# Side-chain replacements in a nanobody against ApaG

The target was the bacterial protein ApaG: MHTTDSQPSARPDTPPDIEVIAVPTFLAQHSDVTQNRFVFAYSITLHNRGHEAARLLERHWIITHADGQTEVVRGPGVVGEQPLLEPGASYTYSSGAVIPTPVGTMHGDYLFVRANGERFTVPIPSFTLSIPRVLH

The starting nanobody, numbered sequentially rather than by an antibody scheme, was: QVQLVESGGGLVQAGGSLRLSCAASGSSGIVIGMGWYRQAPGKQRELVAAINILGGTNYADSVKGRFTISRDNAKNTVYLQMNSLKPGDTAVYYCNLKLLNPRYTKEYWGQGTQVTVSS

In silico complex, binder last:
């Protein structure tokens, strides 16, 4: 019984595991190339492959334009919600971005919290915002 | 100014149907999503159905197979066909509109329409 207070900082067999899938789409009908206005939708799917529920608290986006300028977007939740992802659950939302170049990238992270109050971040893998290729 | 006008609510017997509509006016932004939420007395507001700018739909588990969301893009109008209604569907139903501004989505809400399902 003398080993009961030897505690690890985290359990090795229960790390958080939230998959992030991003699918961007160029919105030609909302864009204006002559005014350097390029509008994209992006759909994000969050899938909890872990064994514990987690609630999304905040989003953090870094948006880089082809000219090298960056924009940072932070805020609570996504699309007005802070979804609770039970083990095995998926949550999908769509939002948009307007950039002044025909190509750019997005990446960032989400802040989550477990029922025990522990917070962790989930990286959003970089993805490209690009108009369809020009054939001529 | 953005305005959302819901219609189609009312009193209906269990097993019946209702069709809600929500017309958005005054918007000058890009509509990236529209949907329906509901709130019963003493409960939190919950998503019922949503349709995104790509036409993808999302439904609460409790309404799948009974409710259908659709959108008329030309009129910025969203519809909710509610079939096989149950007393548990009784709530105020709110239309929700998500518009893109240059850096974030803005949300707008309707005033709500009452749906009451009697046994």
């Amino acid at each position: 019984m003398h080993t009961t207070d030897s505690q690890p900082s985290a359990r090795p067999d229960t790390p958080p595991d939230i998959e992030v899938i991003a699918v961007p789409t160029f919105l030609a009908q909302h864009s204006d190339v002559t005014q350097n206005r390029f509008v994209f939708a992006y759909s994000i799917t969050l899938h909890n492959r872990g064994h514990e529920a987690a609630r999304l608290l905040e989003r953090h986006w870094i948006i880089t334009h082809a000219d090298g300028q960056t924009e940072v977007v932070r805020g609570p939740g996504v699309v007005g919600e802070q979804p609770l992802l039970e083990p095995g659950a998926s949550y999908t939302y769509s939002s948009g971005a307007v950039i002044p170049t025909p190509v750019g990238t997005m990446h960032g992270d989400y802040l989550f919290v477990r029922a025990n109050g522990e917070r962790f971040t989930v990286p959003i893998p970089s993805f490209t915002l690009s108009i369809p290729r020009v054939l001529h | 100014q953005v305005q959302l006008v819901e219609s189609g609510g009312g009193l209906v017997q269990a097993g019946g149907s209702l069709r809600l509509s929500c017309a958005a006016s005054g918007s000058s932004g890009i509509v990236i999503g529209m949907g329906w939420y509901r709130q019963a007395p003493g409960k939190q507001r919950e998503l019922v159905a949503a349709i995104n700018i790509l036409g993808g739909t999302n439904y609460a588990d409790s309404v799948k197979g009974r409710f259908t969301i659709s959108r008329d893009n030309a009129k910025n109008t969203v519809y909710l066909q509610m079939n096989s209604l149950k007393p548990g569907d009784t709530a105020v139903y709110y239309c929700n509109l998500k518009l893109l501004n240059p850096r974030y989505t803005k949300e707008y809400w309707g005033q709500g329409t009452q749906v009451t399902v009697s046994s």

Every structure and change in binding described here was predicted by computation, not measured.

## The CDR loops and the target's strands

The first mutant, Ile32Leu in the binder's CDR1, was predicted to bring essentially no change from the running best, which at this stage was the starting design. Isoleucine had packed against target Ser95, and leucine did the same. The two are hydrophobic isomers that branch at different carbons, and in this pose the difference apparently mattered little. Ile32 stayed.

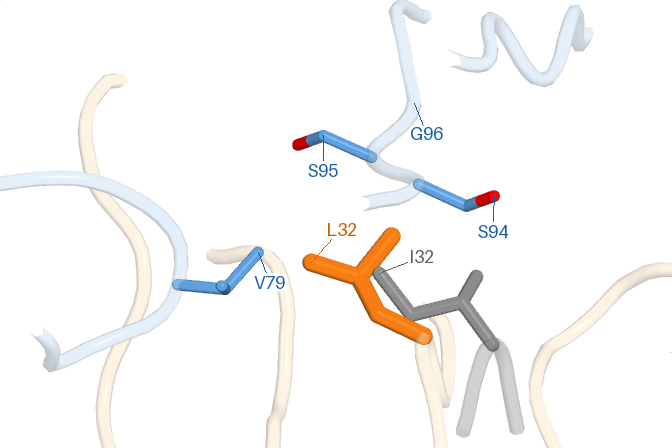
Ile32Leu beside target Val79, Ser94, Ser95 and Gly96, with the old side chain in gray, the new one in orange and target residues in blue. In every panel, a dashed line is a polar contact in that particular model; the discussion ignores those that don't recur across predictions.

Asn52Arg and Leu54Ala together in CDR2 produced looser predicted binding than the running best. Binder Asn52 had rested on target Ser94 and hydrogen-bonded to it, while binder Leu54 had lain against target Thr25. The mutant could not be placed reliably on the target. A long, charged arginine may have been a poor substitute for a short hydrogen-bonding group, and alanine offered much less surface for packing, but the two effects could not be separated. Neither replacement was kept.

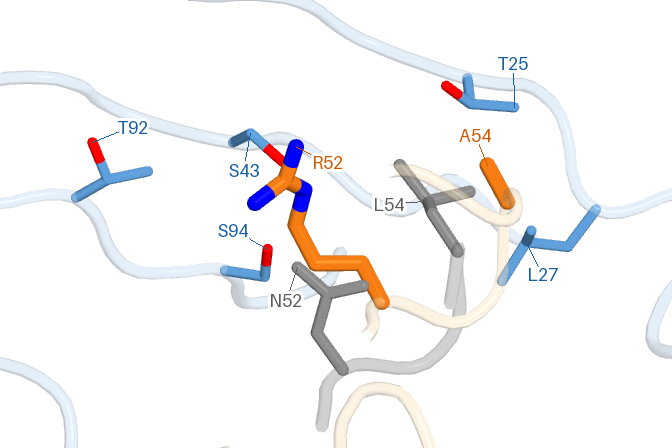
Asn52Arg and Leu54Ala near target Thr25, Leu27, Ser43, Thr92 and Ser94.

With Ile32Tyr in CDR1 and Leu100Pro in CDR3, modelled engagement of the target waned. The original side chains had covered one target strand, Ile32 at Ser95 and Leu100 at Gly96 and Val98, and no dependable pose emerged without them. Tyrosine added bulk, while proline removed reach and would have constrained the loop's backbone. Either could have been responsible, and both were discarded.

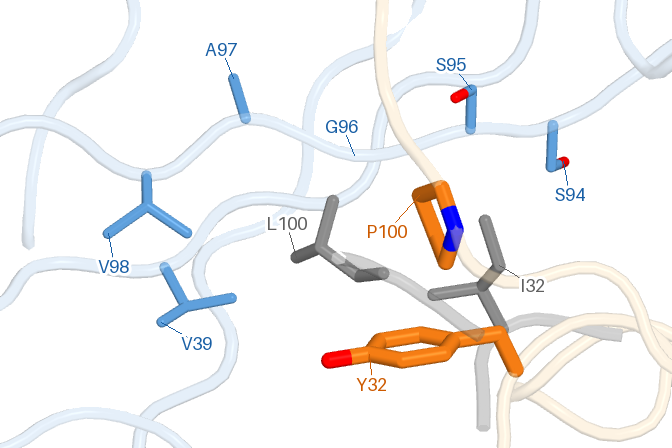
Ile32Tyr and Leu100Pro, with the mutant laid onto the earlier design's pose, near target Val39 and the stretch from Ser94 to Val98.

The complex with the mutant carrying Leu54Tyr in CDR2 and Glu107Lys in CDR3 was predicted to hold less tightly than the running best. Binder Leu54 had packed on target Thr25, whereas binder Glu107 had only grazed target Val79 and Gly80. The new arrangement was too uncertain to interpret, so the loss could not be assigned to the larger ring or to the reversed charge. The starting design remained the running best.

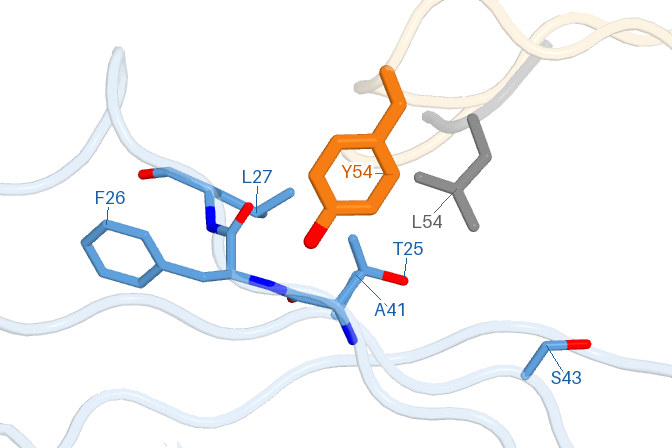
Leu54Tyr near target Thr25, Phe26, Leu27, Ala41 and Ser43.

## CDR1 beside target Val39

The Ile30Ser mutant was predicted to be a worse binder than the running best. Isoleucine at this CDR1 position had packed against the target's His30 and Val39, and with serine no convincing pose was found. Because the replacement was made alone, it suggested that this patch needed more nonpolar surface than a small hydroxyl-bearing side chain could supply. It was dropped.

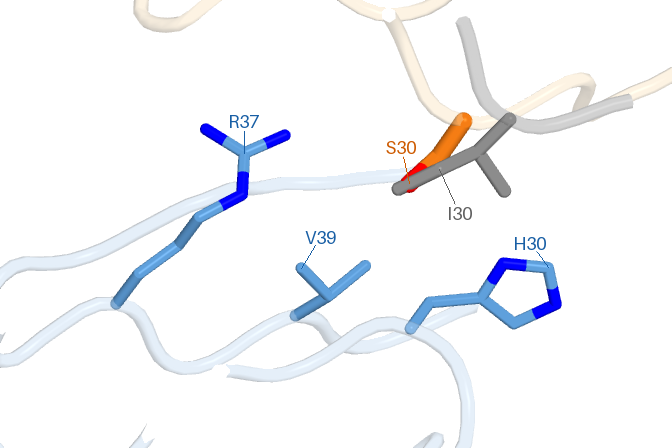
Ile30Ser beside target His30, Arg37 and Val39.

Ile30Leu, at the same position, was a predicted improvement on the running best. The binder shifted on the target, and leucine packed against target Val39 and Gly96 where isoleucine had met His30 and Val39. Glycine leaves a strand's backbone exposed, and leucine, which branches farther from its own backbone, may have been better shaped to cover that spot. The gain came despite the loss of the hydrogen bond from binder Asn52 to target Ser94. Leu30 was carried forward.

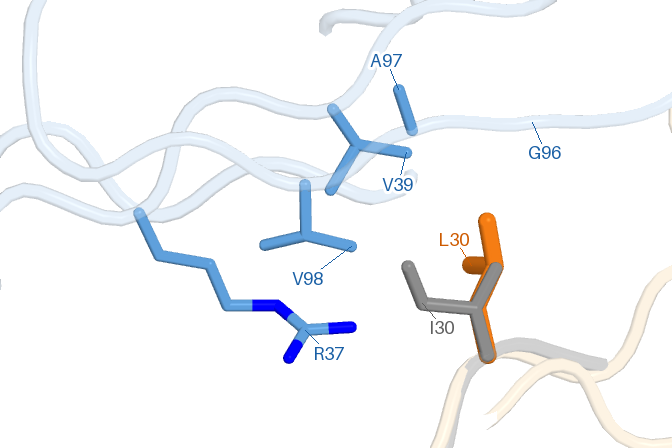
Ile30Leu, with the old binder laid onto the new pose, near target Arg37, Val39, Gly96, Ala97 and Val98.

## The surface from target Ser94 to Glu71

Asn52Asp in CDR2 combined with Tyr104Lys in CDR3 produced tighter computed binding than the running best. Binder Asn52 had by then been left at the fringe of target Ser94. With another shift in pose, aspartate packed against that serine and restored a hydrogen bond, a role that suits a carboxylate facing a hydroxyl group. Binder Tyr104 had only brushed target Arg59, and lysine found no lasting partner. In the binder's framework, Tyr37 also gained packing against target Glu81.

Aspartate supplied the more visible explanation, but neither replacement was tested alone. Both entered the running best.

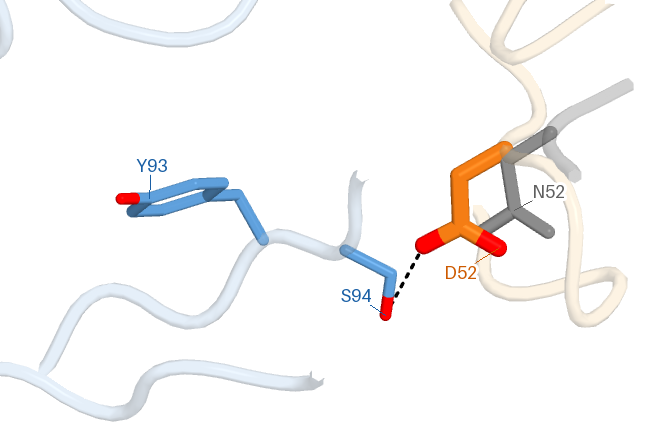
Asn52Asp beside target Tyr93 and Ser94.

Predicted engagement of the target weakened with Gly56Lys in CDR2. The glycine had made no persistent contact, and lysine merely skimmed target Thr92, while binder Tyr37 lost its packing on target Glu81. Glycine permits backbone angles that other residues resist, so it may have served the shape of the loop without touching the target. Gly56 was retained.

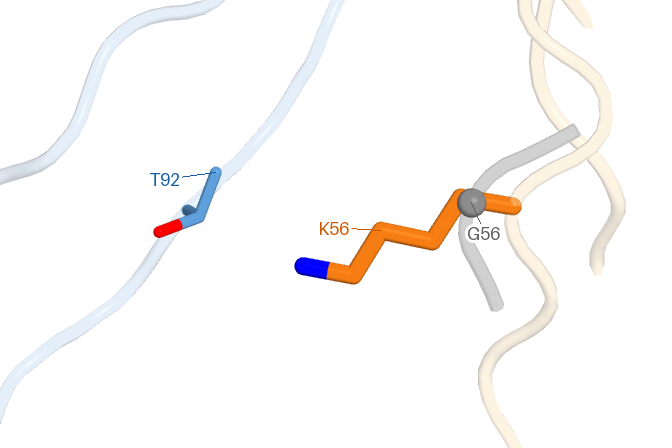
Gly56Lys near target Thr92.

The complex with the mutant carrying Leu54Gln in CDR2 and Arg103Gln in CDR3 was expected to hold about as tightly as the running best. Binder Leu54 now lay on target Ala41 and Ser94. Glutamine there kept the packing on Ala41 and formed a hydrogen bond to Ser94. Binder Arg103 had made only glancing contact with target Glu71 and Val73, whereas Gln103 packed on both and on target Ile63, and hydrogen-bonded to Glu71 and the backbone of target Val98.

The richer contacts brought no clear advantage. Polar groups must give up water to form such bonds, which may have cancelled the benefit, or one replacement may have offset the other. Neither was adopted.

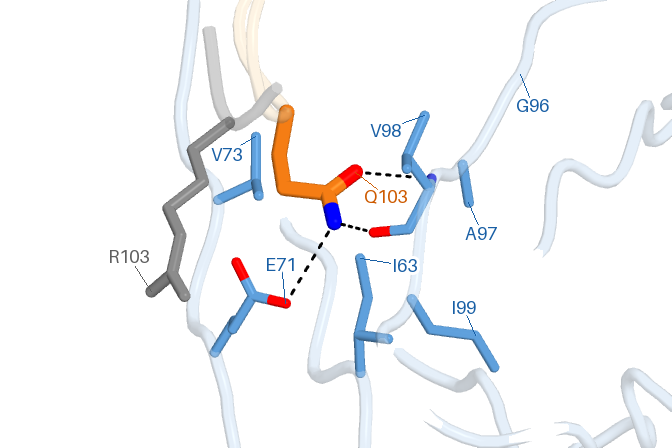
Arg103Gln near target Ile63, Glu71, Val73 and Val98.

Ile32Leu, tried again in CDR1, was predicted to give a better binder than the running best. In the current pose, isoleucine sat just at the edge of target Ser94, Ser95 and Gly96, while leucine settled onto Gly96. Binder Leu100 gave up its own packing on that glycine, and binder Tyr37 its packing on target Glu81. The same replacement had been neutral in the starting design, so its value evidently depended on the intervening changes, probably through the altered pose. Leu32 was kept.

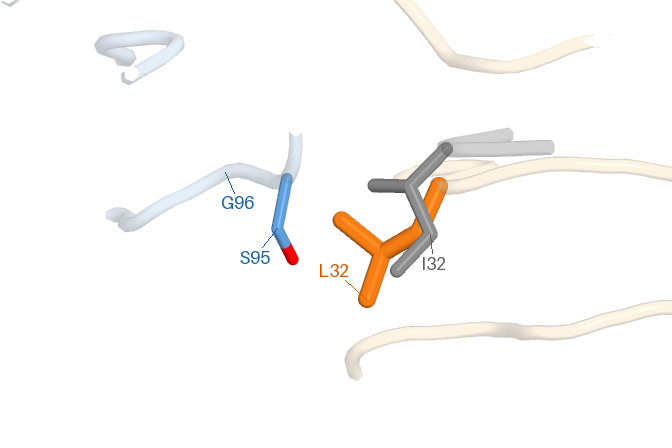
Ile32Leu beside target Ser95 and Gly96.

Leu54Ser together with Arg103His was a large predicted regression from the running best. In that design, binder Leu54 packed on target Ala41 and Ser94, and binder Arg103 had come to lie against target Glu71 in a salt bridge. The mutant had no trustworthy pose. Serine was probably too small to replace the leucine's packing, and histidine, shorter than arginine and mostly uncharged at neutral pH, was unlikely to sustain the bridge. Their shares of the loss were unknown, and both were rejected.

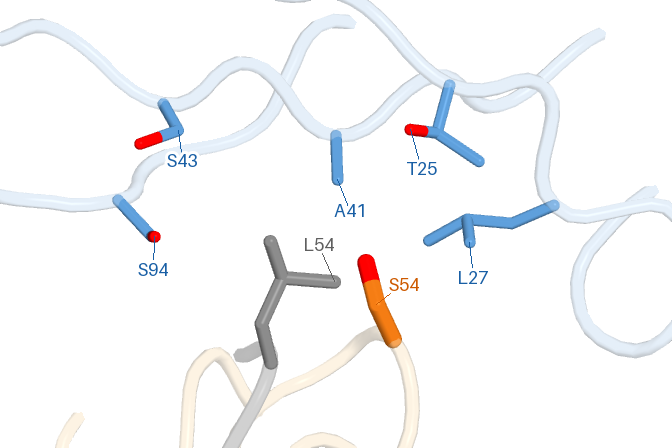
Leu54Ser near target Thr25, Leu27, Ala41, Ser43 and Ser94.

Leu54Thr alone produced much looser modelled binding than the running best. Threonine scarcely reached target Ala41 and Ser94, on which leucine had packed, and binder Leu100 lost its packing against target Ala97. This mutant isolated position 54 and suggested that length mattered there. Short alanine and serine had also appeared in poorer mutants, whereas the longer glutamine had been tolerated in its pair despite being polar. Leu54 stayed.

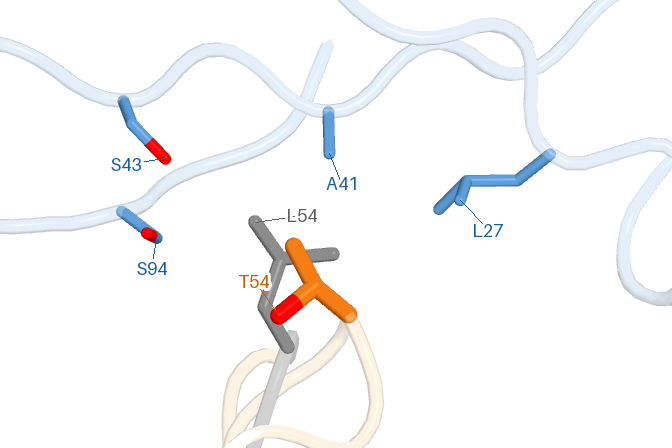
Leu54Thr near target Leu27, Ala41, Ser43 and Ser94.

## CDR1 and CDR3 around target Val79

With Gly33Lys in CDR1 and Thr105Ile in CDR3, predicted engagement of the target intensified. Binder Gly33 had lacked a stable contact, and lysine only lightly touched target Val79. Binder Thr105 had been at the margin of target Arg59, whereas isoleucine packed on Val79, a natural pairing of aliphatic side chains. Binder Leu32 also gained packing on Val79, and binder Lys98 on target Gly80.

A hydrophobic cluster around the valine plausibly outweighed what was lost, namely the hydrogen bond from binder Tyr37 to target Glu81 and the packing of binder Leu100 on target Ala97. Neither replacement could be credited alone, and both were carried forward.

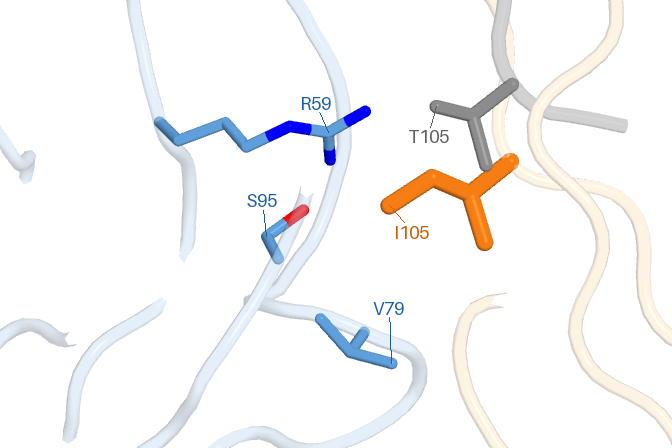
Thr105Ile near target Arg59, Val79 and Ser95.

The complex with the Leu30Ile and Lys33Gly mutant, which restored the starting residues at both positions, was predicted to hold far less tightly than the running best. Binder Leu30 had spanned the target's His30, Val39 and Gly96, but isoleucine reached only the first two, and glycine at 33 gave up lysine's light contact with target Val79. The pose moved, separating binder Leu32 and Ile105 from Val79 and binder Lys98 from target Gly80.

Hydrogen bonds returned from binder Tyr37 to target Glu81 and from binder Asp52 to target Ser94, and binder Leu100 regained target Gly96, but these did not compensate. One or both of Leu30 and Lys33 apparently supported the pose that enclosed Val79, and both were retained.

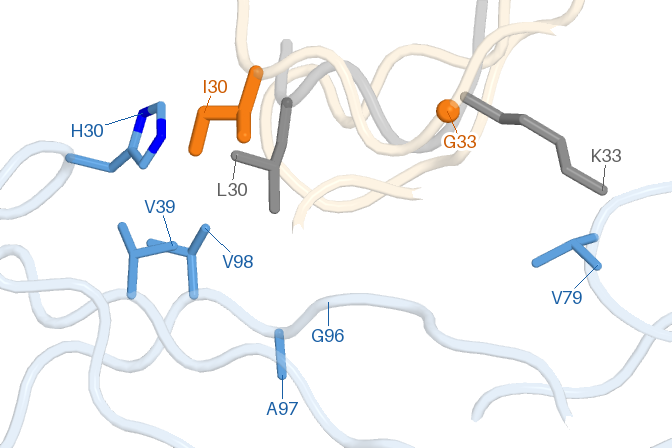
Leu30Ile and Lys33Gly near target His30, Val39, Val79 and Gly96.

The Leu32Tyr mutant was predicted to be a far worse binder than the running best. Binder Leu32 had packed against target Val79 and Ser95, and tyrosine left no credible pose. Its rigid ring was probably too large for a space that had accepted isoleucine and leucine, in keeping with the poorer result for the earlier pair containing Tyr32. Leucine remained.

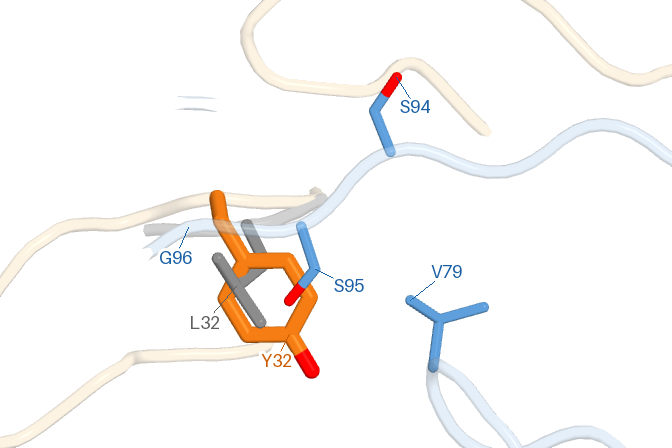
Leu32Tyr near target Val79, Ser94, Ser95 and Gly96.

## The assembled interface

The best design overall carried Ile30Leu, Ile32Leu, Gly33Lys, Asn52Asp, Tyr104Lys and Thr105Ile. It was predicted to bind far better than the starting nanobody, with a confidently modelled interface.

Its sequence was: QVQLVESGGGLVQAGGSLRLSCAASGSSGLVLKMGWYRQAPGKQRELVAAIDILGGTNYADSVKGRFTISRDNAKNTVYLQMNSLKPGDTAVYYCNLKLLNPRKIKEYWGQGTQVTVSS

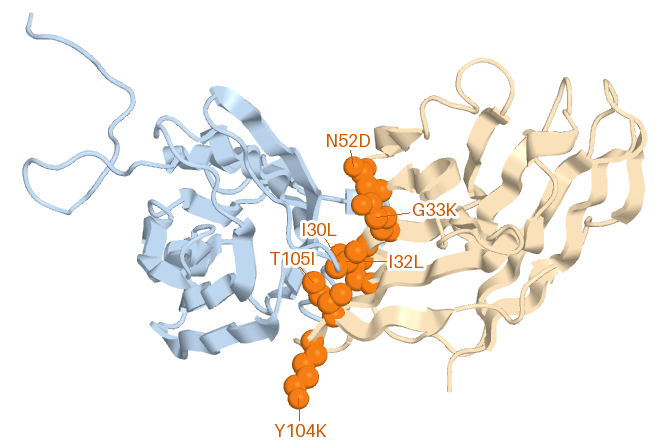
The whole final complex, with ApaG in pale blue, the nanobody in pale orange and side chains that differ from the start as orange spheres.

The predictions favored aliphatic side chains of moderate size over the target's strands and its Val79 loop. In CDR1, leucine at 30 covered target His30, Val39 and Gly96, and leucine at 32 met target Val79 and Ser95. In CDR2, Ile53 lay on target Leu27, while position 54 needed about leucine's reach to meet target Ala41 and Ser94. In CDR3, Ile105 and Lys98 packed on target Val79, the lysine also on Gly80. Binder Arg103 lay along target Val73 and formed a salt bridge with Glu71, although glutamine had been tolerated there in an earlier pair. Lys33, Asp52 and Lys104 arrived in favorable pairs, but their individual worth was unresolved.

The predictions disfavored serine at binder position 30, tyrosine at 32, short side chains at 54 and lysine in place of Gly56. Additional hydrogen bonds were an unreliable guide, and the favored designs were generally those with close nonpolar packing on the target's Val39, Ala41 and Val79.